Designing a minibinder against shikimate kinase

How can a small protein grip a surface where greasy side chains lie among charged ones? This largely helical site on shikimate kinase from Thermus thermophilus poses that problem: covering hydrocarbon is favorable, but polar groups that lose their water need new partners.

Target sequence: MARLEVPRPATFVTLTGFMGVGKSRIGRELARALMLHFIDLDRYIERRTGISIPDIFRHLGEEAFRRMEKEAVRELVGKDYLVLSLGGGTFMDPESQKALLGRGPVVALWASPETILERAMRKPGERPLLQVENPLERIRTLLEARAPVYRKAHIHVSTDGRRVEEVVEEIVEKLWRHAEARGA

Starting binder, 64 residues: LKELIEIARQQAYIYAQLNVKLKGEIDSGNSENLEELKKALKIAREMIKFFFKVQDILEEIEAQ

Backbone model:
Amino acid sequence: MARLEVPRPATFVTLTGFMGVGKSRIGRELARALMLHFIDLDRYIERRTGISIPDIFRHLGEEAFRRMEKEAVRELVGKDYLVLSLGGGTFMDPESQKALLGRGPVVALWASPETILERAMRKPGERPLLQVENPLERIRTLLEARAPVYRKAHIHVSTDGRRVEEVVEEIVEKLWRHAEARGA
Amino acid sequence: LKELIEIARQQAYIYAQLNVKLKGEIDSGNSENLEELKKALKIAREMIKFFFKVQDILEEIEAQ
């Protein structure tokens, strides 16, 4: 409550981007820097359903997961003082996209396909969409398909070869510039 | 056999939706019936697991 009077560039910030770009780690550090709460959407869905993401996909299917995502976004846009990191496909849903773009600044994080693959290989069992024979080509194809949608975000930041603190500093700077442009 | 797998999947989904609603009621803090809501939540989670197991068995049969 006392923190509500501290100047901030925004009180609701969305992070989007492809899997493996560092949305959760960067989002957590951004939330600390802005003194906001942090939610990772995938972990939120798991907590609300009691079902792991892999089990949702395996047993209920992708369509069921996308419905759960949409409903979670509807609920969370009603909250305040939040940094929300999306799942890799969340921003693809037009209803969720419209709600999030209207709620506050949306930041897209970017990385090269090679960087995404390198980061994904650190936790190979946690990325079902990359459990294929040629994961680099899968990443390239999916990123190309999704890139036009990520470009609709208000703010864009590359994560290639950068430390989390450096990326967060750029996000904060761009959030202030975004807030000033809207106030002008 | 595919129809039976779909029935099991639909049941698991129904109980997943129930779980979400019960969790929401518990988290809202309107707790006159908190302990009974928690018992219902536990049952909903057990039913999800039950139908996942049914689905797994039927899919194993289909794969033969």

None of these binders has been made or assayed, so all structures and outcomes are computed. Each mutant is compared with the parent sequence, the best design so far.

Binder Lys23, in the first helix, rests against target Arg48. What happens when K23Q removes its charge?

Result: Computed binding goes up, and K23Q joins the parent sequence. Gln23 keeps the contact, probably without the repulsion between two positive side chains.

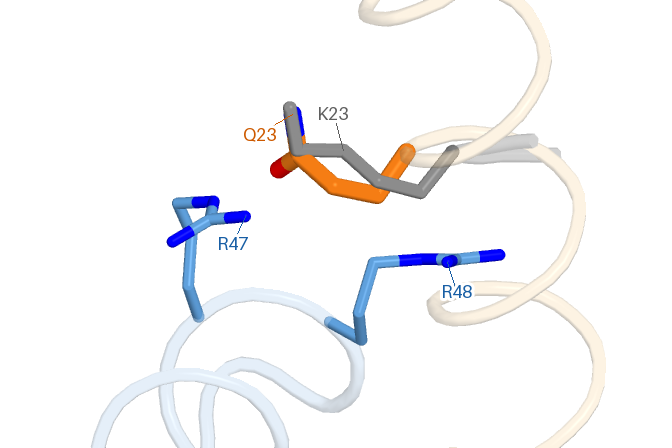
K23Q, with the old side chain gray, the new one orange, and target Arg47 and Arg48 blue. The close-ups each come from a single predicted structure, whose polar contacts are dashed; some don't hold up in repeat predictions, and the text doesn't count them.

In the binder's second helix, Gln55 touches target His59 and hydrogen-bonds to its backbone. How does Q55R fare?

Result: The mutant ranks lower and is dropped. Arg55 adds a bond to the backbone of target Arg58, but binder Arg9 and Asp56 lose hydrogen bonds to target His59, apparently a poor trade.

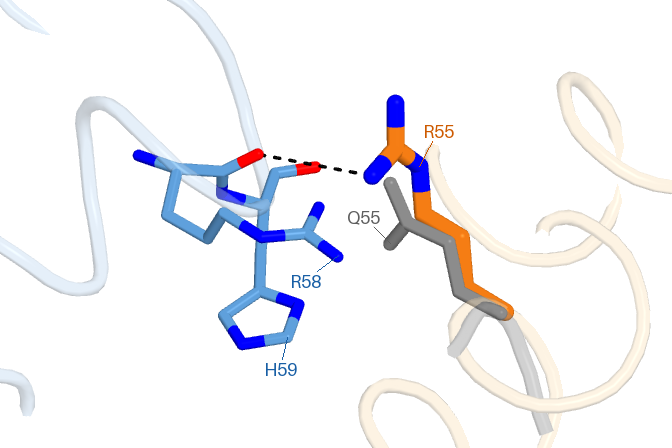
Q55R beside target Arg58 and His59.

Binder Asp27, in the first helix, only grazes target Arg47 and Arg48. What does the hydrophobic mutation D27M do?

Result: Computed binding goes down sharply, so Asp27 stays. The mutant cannot be placed reliably on the target, leaving no contacts to interpret, though lost attraction to the arginines may contribute.

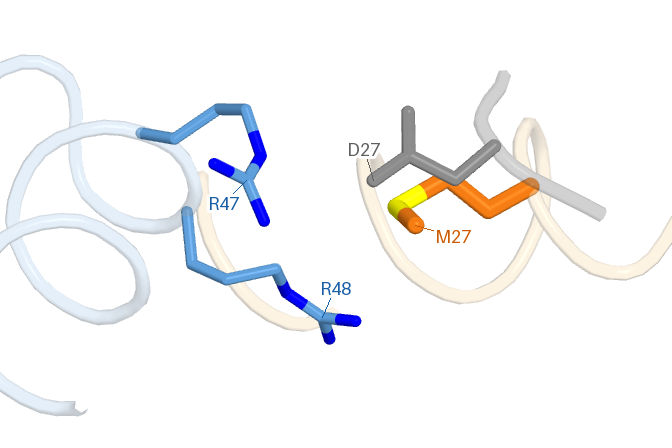
D27M with target Arg47 and Arg48.

Tyr13, in the binder's first helix, covers target Leu60, Ala64 and Met68 and hydrogen-bonds to Arg67. What follows from Y13S, which keeps a hydroxyl on a smaller side chain?

Result: This is a poorer predicted binder. Ser13 merely brushes target Leu60, and contacts gained by binder Arg45 and Phe52 seem not to make up for the missing ring.

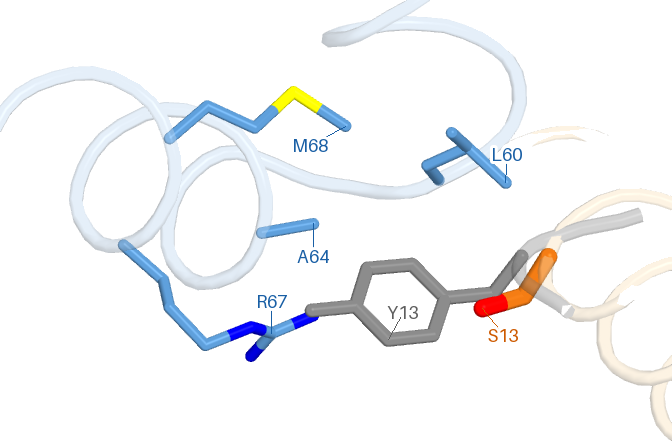
Y13S facing target Leu60, Ala64, Arg67 and Met68.

Binder Asn19, in the first helix, touches target Thr49 and hydrogen-bonds to the backbone there and at Arg48. Where does N19T rank?

Result: It ranks below the parent sequence. Thr19 holds target Thr49 but loses the bond to Arg48, perhaps because its branched side chain restricts where the hydroxyl points.

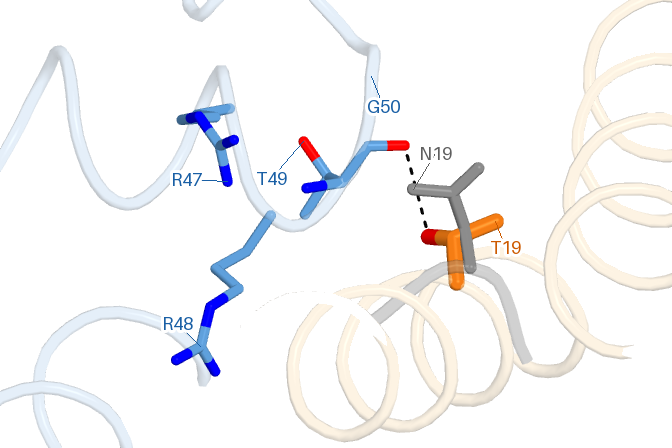
N19T alongside target Arg47 through Gly50.

Binder Tyr13 still spans the target patch around Leu60 and Met68. What if Y13N puts an amide there?

Result: The modelled interface deteriorates. Asn13 touches target Leu60 and bonds to its backbone but leaves the rest of the patch, which probably explains the drop. Binder Arg45 gains a hydrogen bond, while binder Val20 loses a backbone bond and packing with target Arg48.

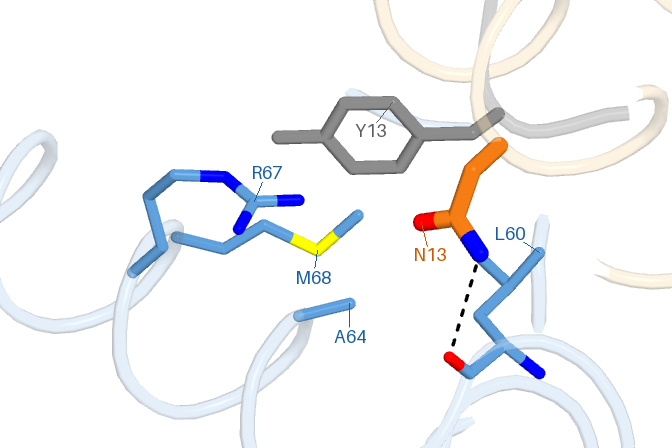
Y13N with target Leu60, Ala64, Arg67 and Met68.

Binder Asn19 still bonds to the backbone of target Arg48 and Thr49. How does N19S compare?

Result: The mutant ranks higher and becomes the parent sequence. Ser19 keeps both bonds, while binder Arg45 gains contact with target Gly50 and a bond to the backbone of target Arg47. Lacking threonine's methyl group, serine may allow a closer fit.

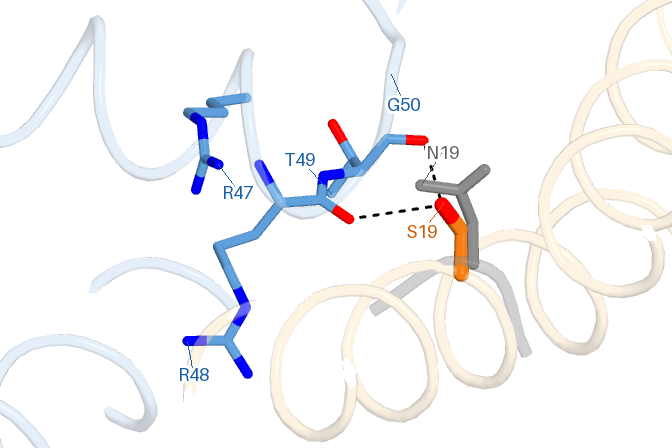
N19S alongside target Arg47 through Gly50.

Binder Arg45, in the second helix, now lies against target Gly50 and hydrogen-bonds to the backbone of Arg47 and Arg48. What is the effect of R45L?

Result: The mutation is predicted to diminish binding greatly. Leu45 still touches target Gly50, but its side chain cannot hydrogen-bond, and binder Ser19 also loses its bond to target Arg48 and its packing with Thr49. The two binder positions appear to support each other.

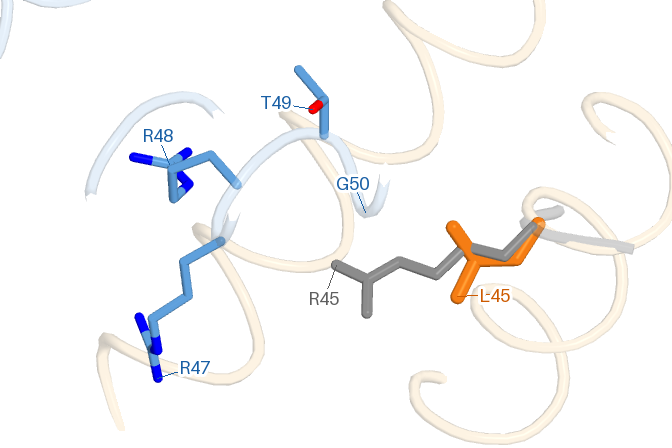
R45L near target Arg47 through Gly50.

Val20, in the binder's first helix, contacts target Arg48 and Thr49, and its backbone hydrogen-bonds to that arginine. What comes of the much bulkier V20W?

Result: The modelled interface improves, and V20W is carried forward. Trp20 retains those interactions, reaches target Tyr44, Ile45, Glu71, Ala72 and Glu75, and hydrogen-bonds to Glu75. Its broad ring with a polar NH likely suits this mixed surface.

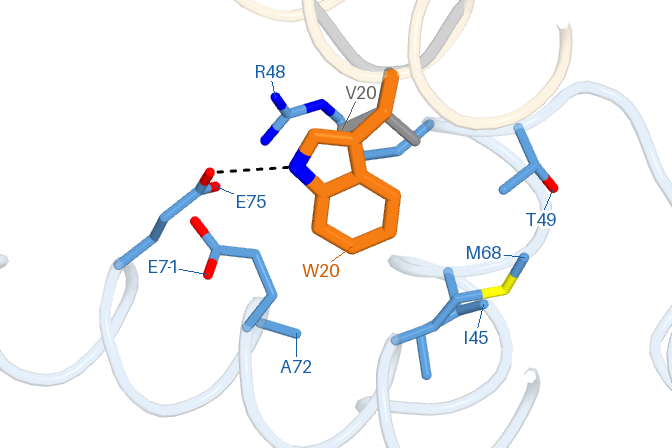
V20W among target Ile45, Arg48, Thr49, Met68, Glu71, Ala72 and Glu75.

Asp56, in the binder's second helix, forms a salt bridge with target Arg58 and a hydrogen bond with His59. What does D56W bring?

Result: Computed binding goes down. Trp56 hardly reaches target Arg58, and binder Glu59 also loses its salt bridge to that residue, suggesting that charge pairing matters more here than bulk.

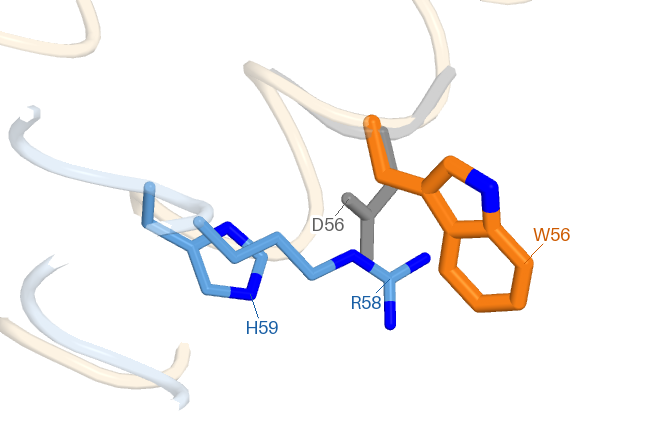
D56W beside target Arg58 and His59.

Binder Lys21, in the first helix, has only glancing contact with target Arg48. How does K21T rank?

Result: It ranks about level, and the parent sequence keeps Lys21. Thr21 is just as peripheral, so there is probably little to gain or lose.

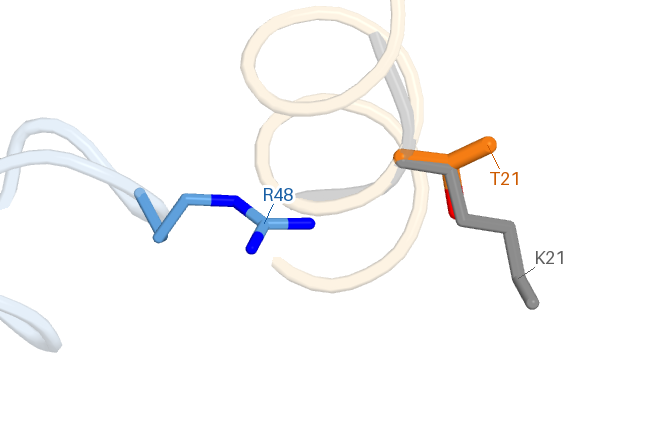
K21T near target Arg48.

Phe52, in the binder's second helix, nestles against target Ile51, His59 and Leu60. What happens with F52L, which stays hydrophobic?

Result: The mutant is a poorer predicted binder. Leu52 retains only target His59, presumably being too small to span Ile51 and Leu60 as well.

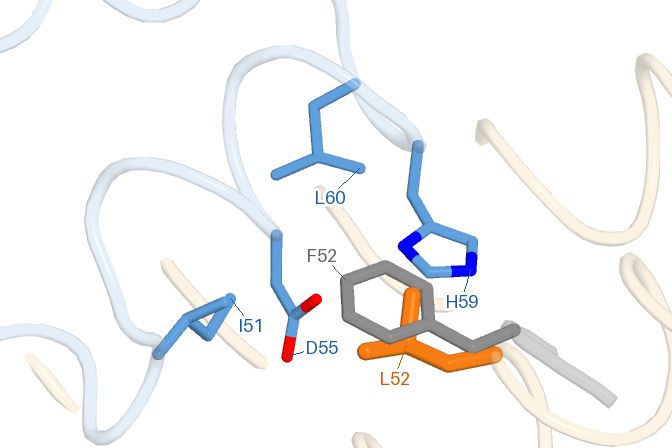
F52L with target Ile51, Asp55, His59 and Leu60.

In the current parent sequence, binder Asp27 forms a salt bridge with target Arg47. What does D27P do?

Result: It is predicted to diminish binding. Pro27 makes no lasting target contact. Loss of the charge, shared with D27M, is a likely cause, and proline may also strain the helix.

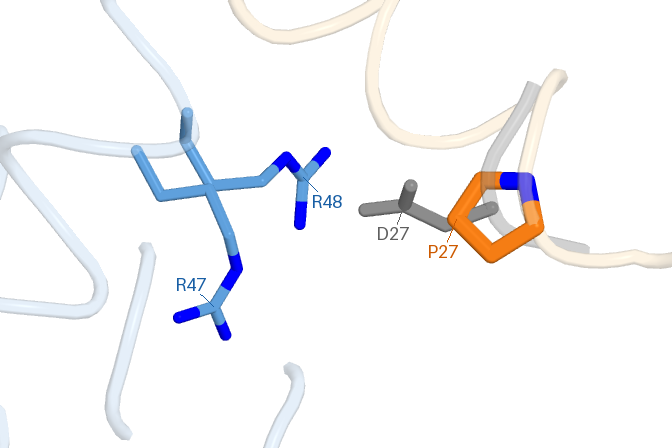
D27P with target Arg47 and Arg48.

Binder Tyr13 continues to cover target Leu60, Ala64 and Met68 and bond to Arg67. How does the larger ring of Y13W fare?

Result: Computed binding is essentially unchanged, so Tyr13 stays. Trp13 covers the same patch and leans on target Arg67 without the hydrogen bond. Alongside the serine and asparagine mutants, this suggests that ring coverage matters most.

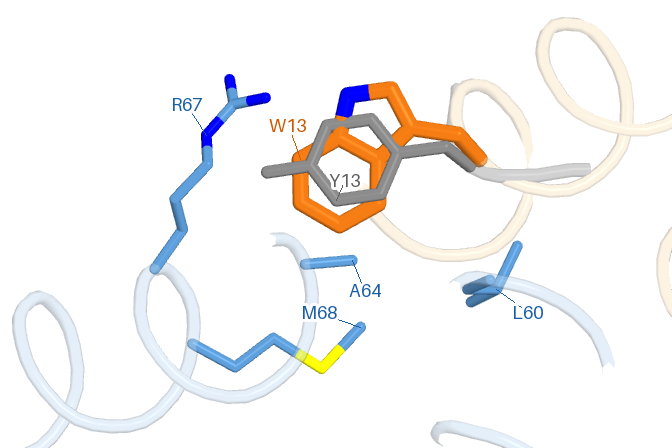
Y13W facing target Leu60, Ala64, Arg67 and Met68.

Ala12, in the binder's first helix, just skims target Leu60. What happens when A12M lengthens it?

Result: The mutant ranks far lower. Met12 meets target His59 and Leu60, but binder Tyr13 and Phe52 both lose that leucine, although Phe52 picks up target Asp55. Methionine seems to crowd out better-placed neighbors.

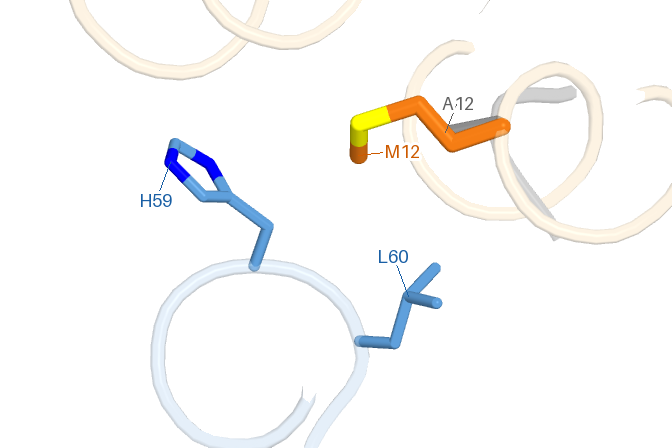
A12M beside target His59 and Leu60.

The best design overall combines K23Q, N19S and V20W. It is a far better predicted binder than the start, and its interface is modelled with confidence.

Final sequence: LKELIEIARQQAYIYAQLSWKLQGEIDSGNSENLEELKKALKIAREMIKFFFKVQDILEEIEAQ

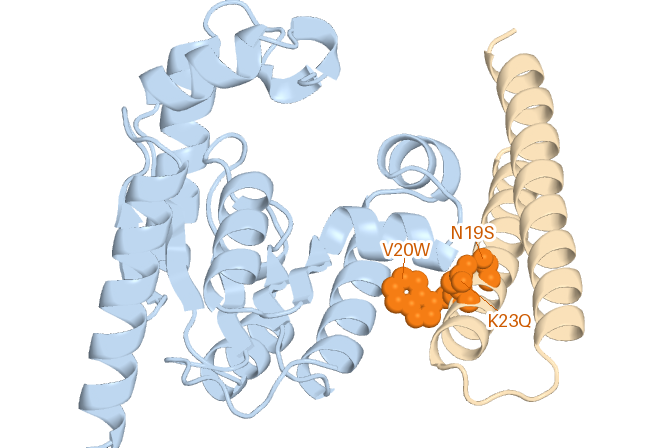
The final complex, with the target pale blue, the binder pale orange, and side chains that differ from the start as orange spheres.

What, then, does this target want? The predictions favor aromatic rings at three binder positions: tryptophan at 20, reaching from target Tyr44 to Glu75; tyrosine or tryptophan at 13, over target Leu60, Ala64 and Met68; and phenylalanine at 52, across target Ile51, His59 and Leu60.

Around these rings, they favor binder Ser19, Arg45 and Gln55 for hydrogen bonds to the target's backbone. The target's arginines are best met by acidic or neutral binder residues, with Asp27 at Arg47, Asp56 and Glu59 at Arg58, and Gln23 at Arg48. In the binder, the predictions argue against shrinking the side chains at 13 and 52, placing threonine at 19 or arginine at 55, trading the charges at 27, 45 and 56 for nonpolar residues, or adding methionine's bulk at 12.